# A nanobody against a DUF1476 protein from Cohaesibacter

The starting design was a nanobody that rested all three CDR loops against helices and adjoining loops of its target, a DUF1476 domain-containing protein from Cohaesibacter.

Target sequence: MTTFDNREFGYEAKFAHDQEVIFRATARRNKLIAHWAADKLGFIEEEAGKYADLMIRNSLKVSDDDDVVHRILEDFRNHGMPWSEHRIRQKLSHFMSIALGEVTASA

Starting design: QLQLVESGGGLVQAGGSMRLSCAASGSIINYQMGWHRQAPGKQRELVAAIYGDKTAYDDSVKGRFTISRDNTKNTVYLQMNSLKVEDTAVYYCARLDFGSGSFSLYWGQGTQVTVSS

This is the structural model for those sequences.
């Protein structure tokens, strides 16, 4: 019986699917926090989109939470908004929760 | 170096009106211009912004404040009507520049608006 092979094949497919969900949620999270940061900086309409695109483009190595957090901290500090790293990481966690919900709901 | 100079602030009674001006030392065409305010003990926050023919307002000022610009005078205005004590803050003019791979947000010195009850 090939049930063991089917079970192993299904386990590998579920593992690959879970990693795909995390990858998609991470990308969505980064878009969400970038738009949140643009709003705090006061960017409107297409200008908010430009900031978000700039953030994501400059963070191309971005499974790295530290890069996103430090980018936002630098932008805020340089523009009179000295948020703590802790507060930004709380925002990142919040947006990850939202992003995971969105990605899993659409599946 | 771009300089932004705000004027028109002062003391006003609640229900009154005030117009702020922001004179730029350079062109404001093709840039997002905006007004931000910082109340005591709070972070600086967007009040109103204008980019081309599009405007945006914080919910707390919609219907009471109007942003406008005169590109030939390189000047941005904020008309503030039906002022409330909660509008008391330092108001800052801002210009948003996007460059290759970066952005800059230029600020004026600020002008104090105080609304008394």

All structures and binding effects were computed, and none was tested by experiment. Numbering is sequential along each chain and follows no antibody scheme.

In CDR1, Gln32 hydrogen-bonded to the backbone of target Gly42 and Ile44. CDR2 faced target Ile44 and the acidic run of Glu45, Glu46 and Glu47. In CDR3, Leu96, Phe98, Phe103 and Leu105 gathered around target Phe43. This design served as the first lead.

## The aromatic patch around target Phe43

Relative to the starting design, the Q32Y and F103S variant was predicted to bind far worse. It gave no reliable pose. Binder Phe103 had touched target Phe43, Tyr51, Asp75 and His79, a surface too broad for serine, but replacing the glutamine that gripped the target backbone may also have mattered.

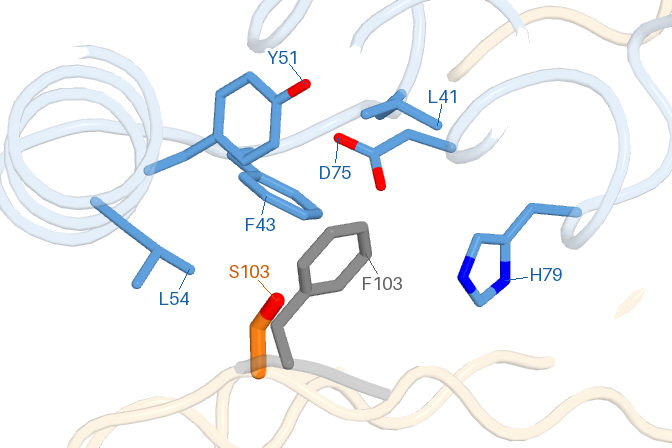
F103S overlaid on the earlier pose near target Phe43, Tyr51 and His79, with the old side chain gray, the new one orange and target residues blue. The close-ups each come from a single predicted structure, whose polar contacts are dashed; only those that persist from model to model count as bonds in the text.

Under A49W and F98K, predicted affinity fell sharply. The binder could not be placed with confidence. Tryptophan may have crowded target Ile44, which binder Ala49 already touched, while lysine put a charge where a ring had lain against target Phe43, Tyr51 and the positive Lys50.

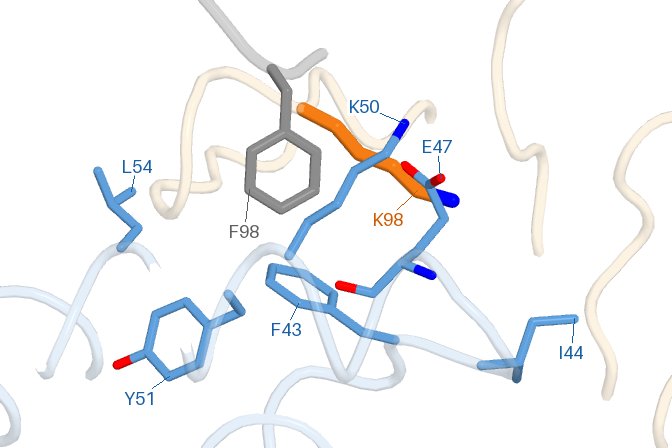
F98K overlaid on the earlier pose near target Phe43, Lys50 and Tyr51.

Next came A49L, A56Y and F98H, which greatly worsened modelled binding. Again the pose was uncertain. Both alanines had touched target Ile44, possibly leaving little room for growth, and the more polar histidine may have suited the aromatic patch poorly.

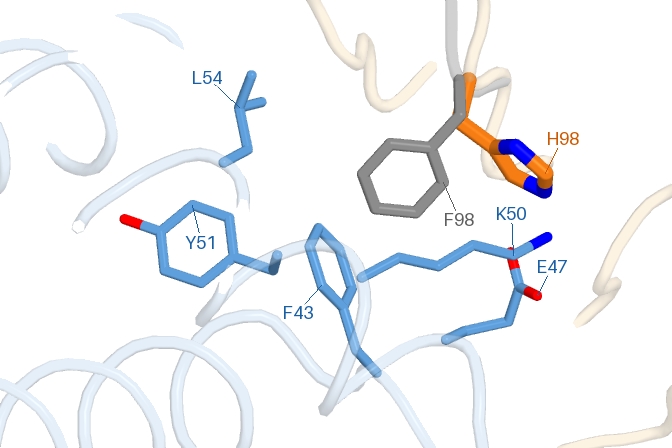
F98H overlaid on the earlier pose near target Phe43, Glu47 and Tyr51.

## The acidic edge and the neighbouring rings

Compared with the starting design, the Y51R, A56K and L105W variant was predicted to bind better, and it became the current lead. Where tyrosine had only rested against target Glu46 and Glu47, Arg51 formed salt bridges with both, despite the nearby target Lys50. Binder Lys56 kept the contact with target Ile44 and paired with Asp39. Trp105 preserved leucine's contacts and added a hydrogen bond to target His79. Matching the target's negative charge plausibly helped, though no mutation was tested alone.

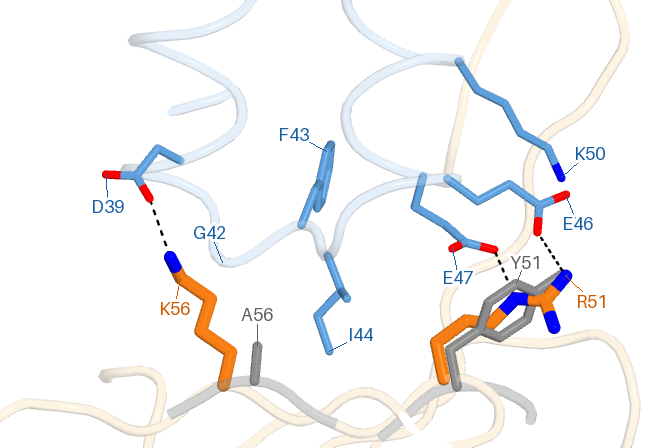
Y51R and A56K near target Asp39, Glu46 and Glu47.

With S102E and F103Y, computed affinity rose, and both were carried forward. Binder Tyr103 kept a ring against target Phe43 and Tyr51 while adding a hydrogen bond to Asp75. Position 102 only grazed target Leu54, before and after. The framework also gained contacts with target Gly80 and Met81, although binder Arg51 lost its bridge to Glu46.

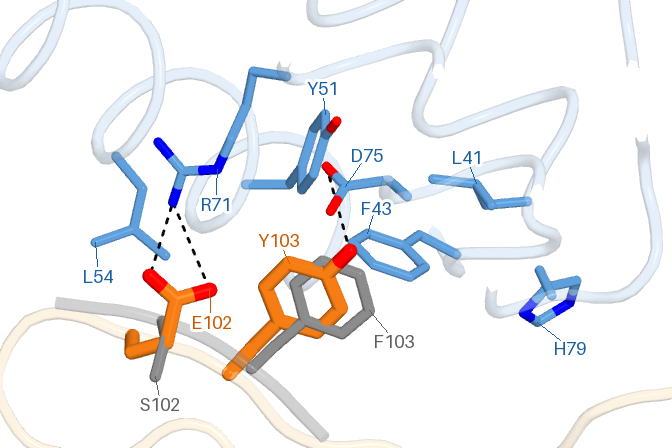
F103Y and S102E near target Tyr51, Leu54 and Asp75.

The next variant carried F98N, E102K and W105F, which weakened predicted binding. Binder Asn98 traded broad packing on the aromatic patch for a hydrogen bond to target Glu47, probably a poor exchange. Lys102 found no stable partner, and Phe105 still touched target Phe43 and His79. Binder Tyr103 also lost its bond to Asp75.

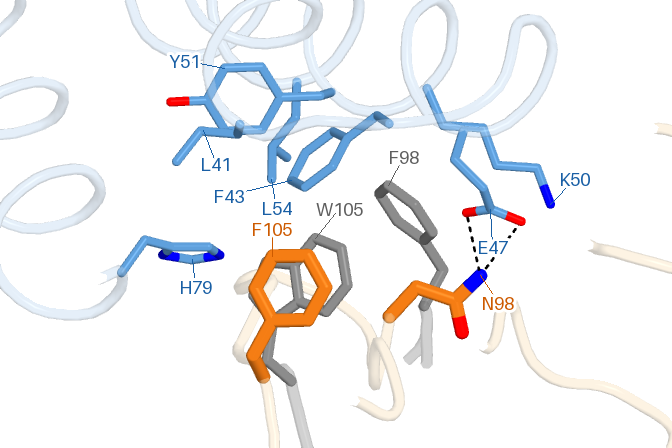
F98N and W105F near target Phe43, Glu47 and His79.

Against the current lead, the R51N and F98I variant was expected to bind worse. Asn51 replaced the salt bridge to target Glu47 with a hydrogen bond. Ile98, although hydrophobic, no longer reached target Tyr51 or Leu54. Either the lost charge or the shorter reach could have been responsible.

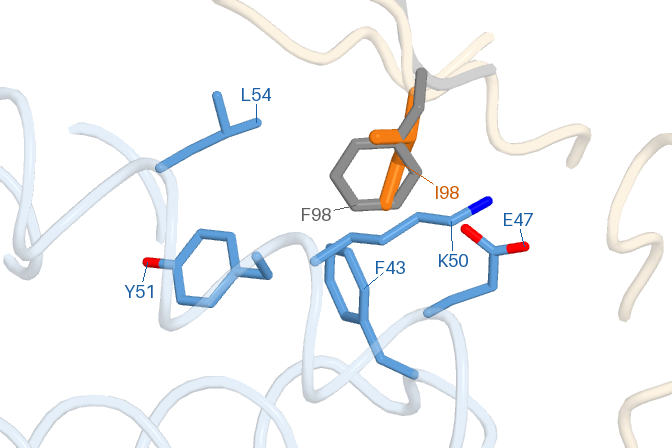
F98I near target Phe43, Tyr51 and Leu54.

Under R51S, K54G and L96R, modelled affinity dropped steeply. No dependable pose emerged. The first two mutations removed the binder's salt-bridge partners for target Glu47 and Glu45, and the third may have buried a charge against target Phe43.

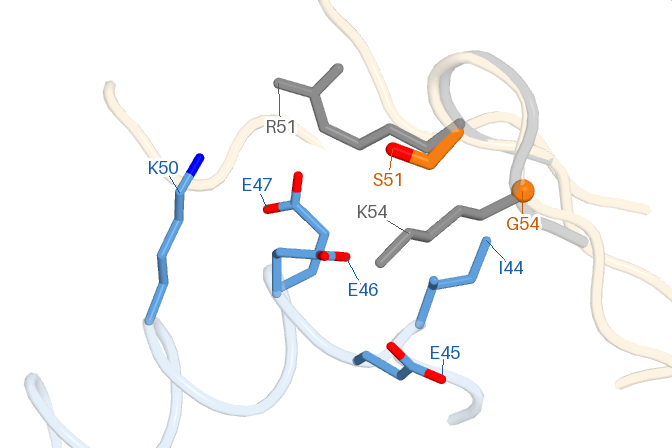
R51S and K54G overlaid on the earlier pose near target Glu45, Glu46 and Glu47.

## CDR3 between target Arg57 and His79

Then came L96V, G101W and W105L, which improved predicted binding and entered the current lead. Glycine had only brushed target Leu54, whereas Trp101 lay against target Arg57 and bonded through its backbone to Asn58. Such a broad ring often pairs well with arginine. The smaller Val96 and Leu105 still touched target Phe43 and His79, respectively. Elsewhere, binder Arg51 regained its bridge to Glu46 and Tyr103 lost its bond to Asp75, so the gain had no single clear source.

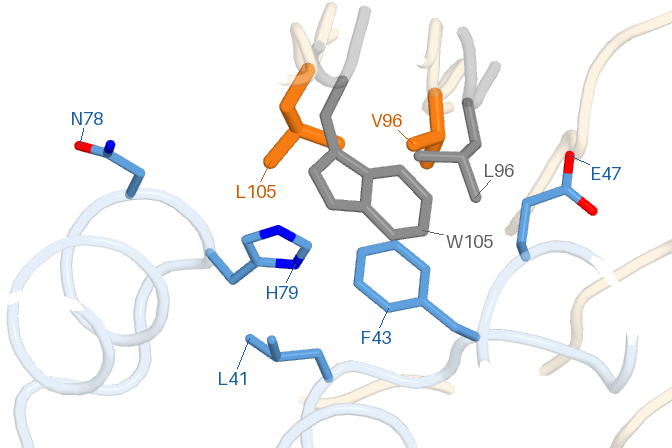
W105L and L96V near target Phe43 and His79.

Relative to this lead, the V96Y, F98Q and Y103N variant was predicted to bind far worse. Its placement was unreliable. Both binder rings covering target Phe43 and Tyr51 had become polar amides, probably dismantling the hydrophobic core, and tyrosine at position 96 did not compensate.

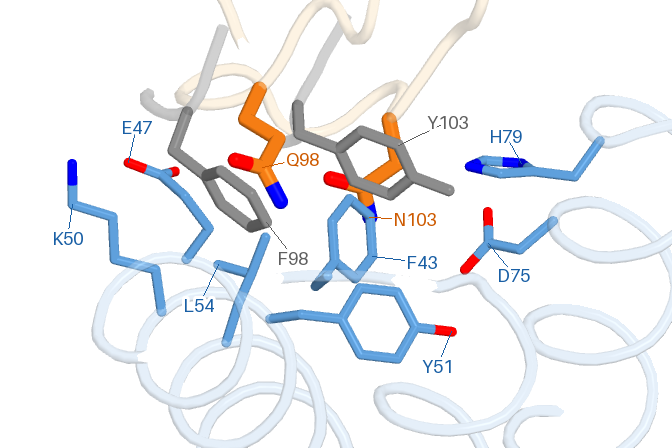
Y103N and F98Q near target Phe43, Tyr51 and Asp75.

With I50F, V96I and L105F, computed affinity went down. Binder position 50 still only skimmed target Ile44, Ile96 kept the contact with Phe43, and Phe105 added one to the same ring. However, binder Lys56 and Trp107 lost hydrogen bonds to the backbone of target Asp39 and Asn78, suggesting that the extra bulk disturbed the fit.

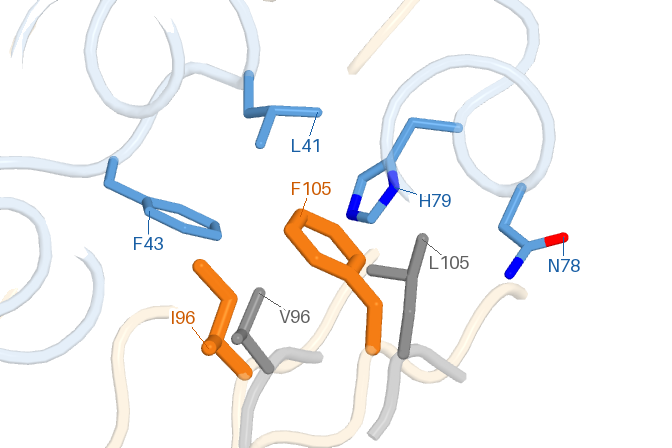
L105F and V96I near target Phe43, Asn78 and His79.

Another variant combined R51K, W101Y and Y103F, which left predicted binding about the same, so the lead was retained. Lys51 kept both salt bridges, and Tyr101 lay on target Arg57 as tryptophan had. Phe103 preserved the packing but gave up a hydrogen bond, by then made to target His79, suggesting that the ring mattered more than its hydroxyl.

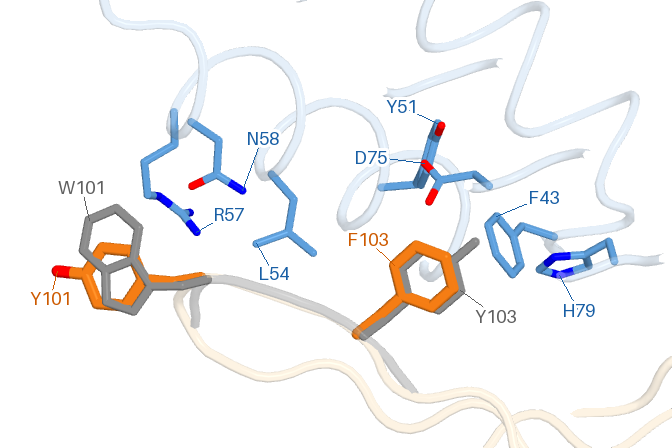
Y103F and W101Y near target Tyr51, Arg57 and His79.

## The target loop from Gly42 to Ile44 and its surroundings

Compared with the current lead, the Q32N, K56A and Y103W variant was expected to bind far worse. The shorter Asn32 kept the backbone hydrogen bonds but lost packing against target Phe43 and Ile44, and Ala56 could not reach Asp39. Trp103 extended to target Leu41 but made no hydrogen bond to His79. Framework contacts also rearranged, perhaps reflecting a shifted binder.

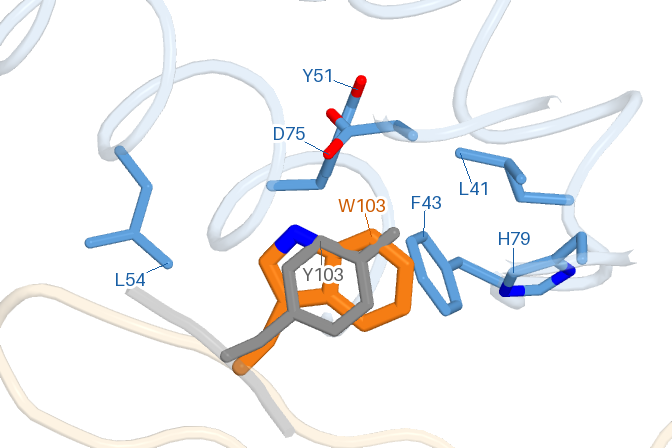
Y103W near target Leu41, Phe43 and His79.

Under K56L, S100V and E102L, modelled affinity held roughly steady, and the lead stayed unchanged. Leu56 lost the bonds to target Asp39 but still covered Gly42 and Ile44. Val100 added packing against target Arg57, while Leu102 remained peripheral. Either the salt bridge was dispensable or the new packing offset its loss.

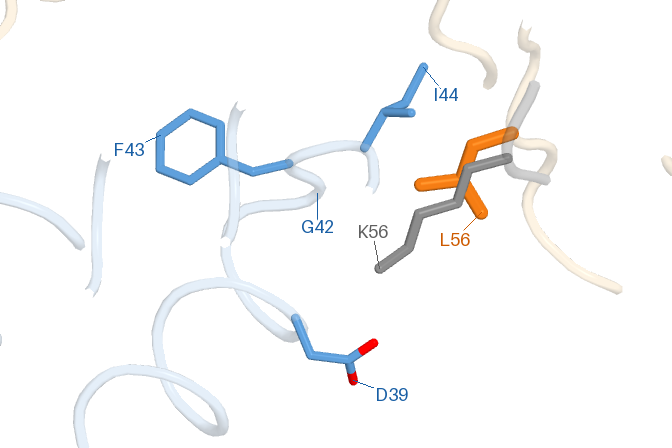
K56L near target Asp39, Gly42 and Ile44.

Next were V96T and L105D, which severely weakened predicted binding. No trustworthy pose was found. Valine and leucine had offered nonpolar surfaces to target Phe43 and His79, and burying a hydroxyl and a carboxylate there would probably have been costly.

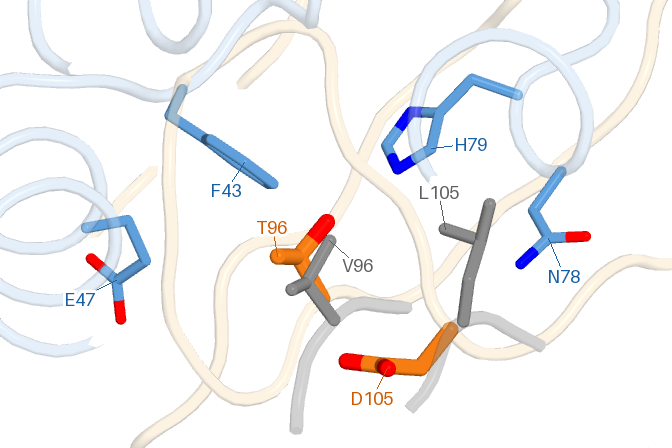
L105D and V96T overlaid on the earlier pose near target Phe43 and His79.

Against the current lead, the Q32N, K56A and V96L variant was predicted to bind worse. Leu96 touched target Phe43 as valine had, but Asn32 again lost packing on the loop and Ala56 lost the bonds to Asp39. Binder Lys54 also parted from target Glu45. The repeated decline cast suspicion on the shared Q32N and K56A pair without separating the two.

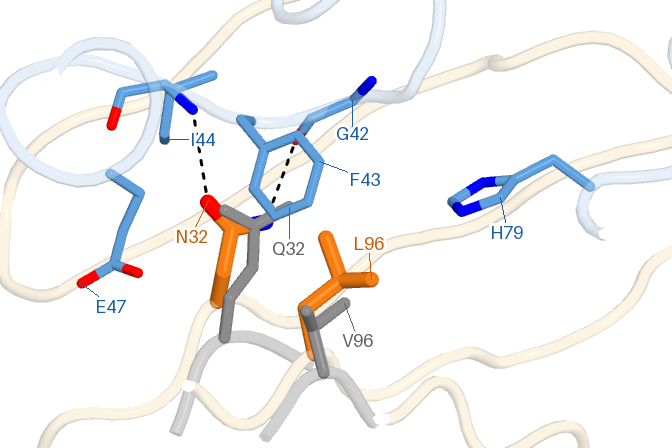
Q32N and V96L near target Gly42, Phe43 and Ile44.

## What the target asked of a binder

The best design arose from the L96V, G101W and W105L variant and was predicted to bind far better than the start, with moderate confidence in its interface. It carried Y51R, A56K, L96V, G101W, S102E and F103Y, position 105 having returned to leucine.

Final design: QLQLVESGGGLVQAGGSMRLSCAASGSIINYQMGWHRQAPGKQRELVAAIRGDKTKYDDSVKGRFTISRDNTKNTVYLQMNSLKVEDTAVYYCARVDFGSWEYSLYWGQGTQVTVSS

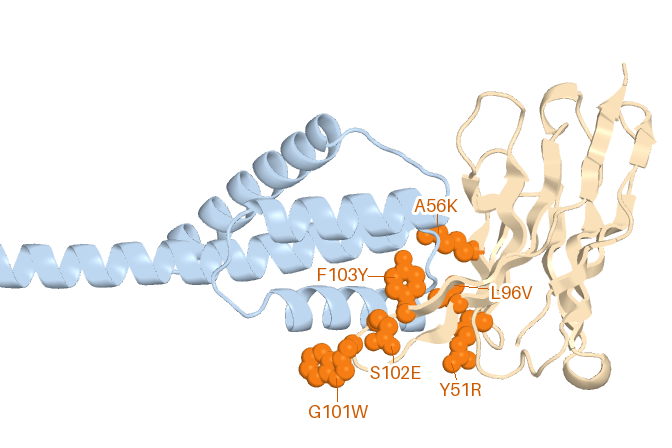
The final complex, with the target pale blue, the binder pale orange and side chains that differ from the start as orange spheres.

The predictions favored a hydrophobic core over target Phe43, Tyr51 and His79, built from binder Phe98, tyrosine or phenylalanine at 103, and nonpolar neighbours such as Val96 and Leu105. Around it they favored Gln32 on the target loop, arginine or lysine at 51 and lysine at 54 facing the glutamates, lysine or leucine at 56, and an aromatic ring at 101 against target Arg57.

Because mutations always came in groups, these preferences remained inferences. The models argued against polar or charged replacements in the core, loss of the ring at binder position 98, added bulk at 49, shortening 32 and 56 together, and removing the positive charges opposite the target's glutamates.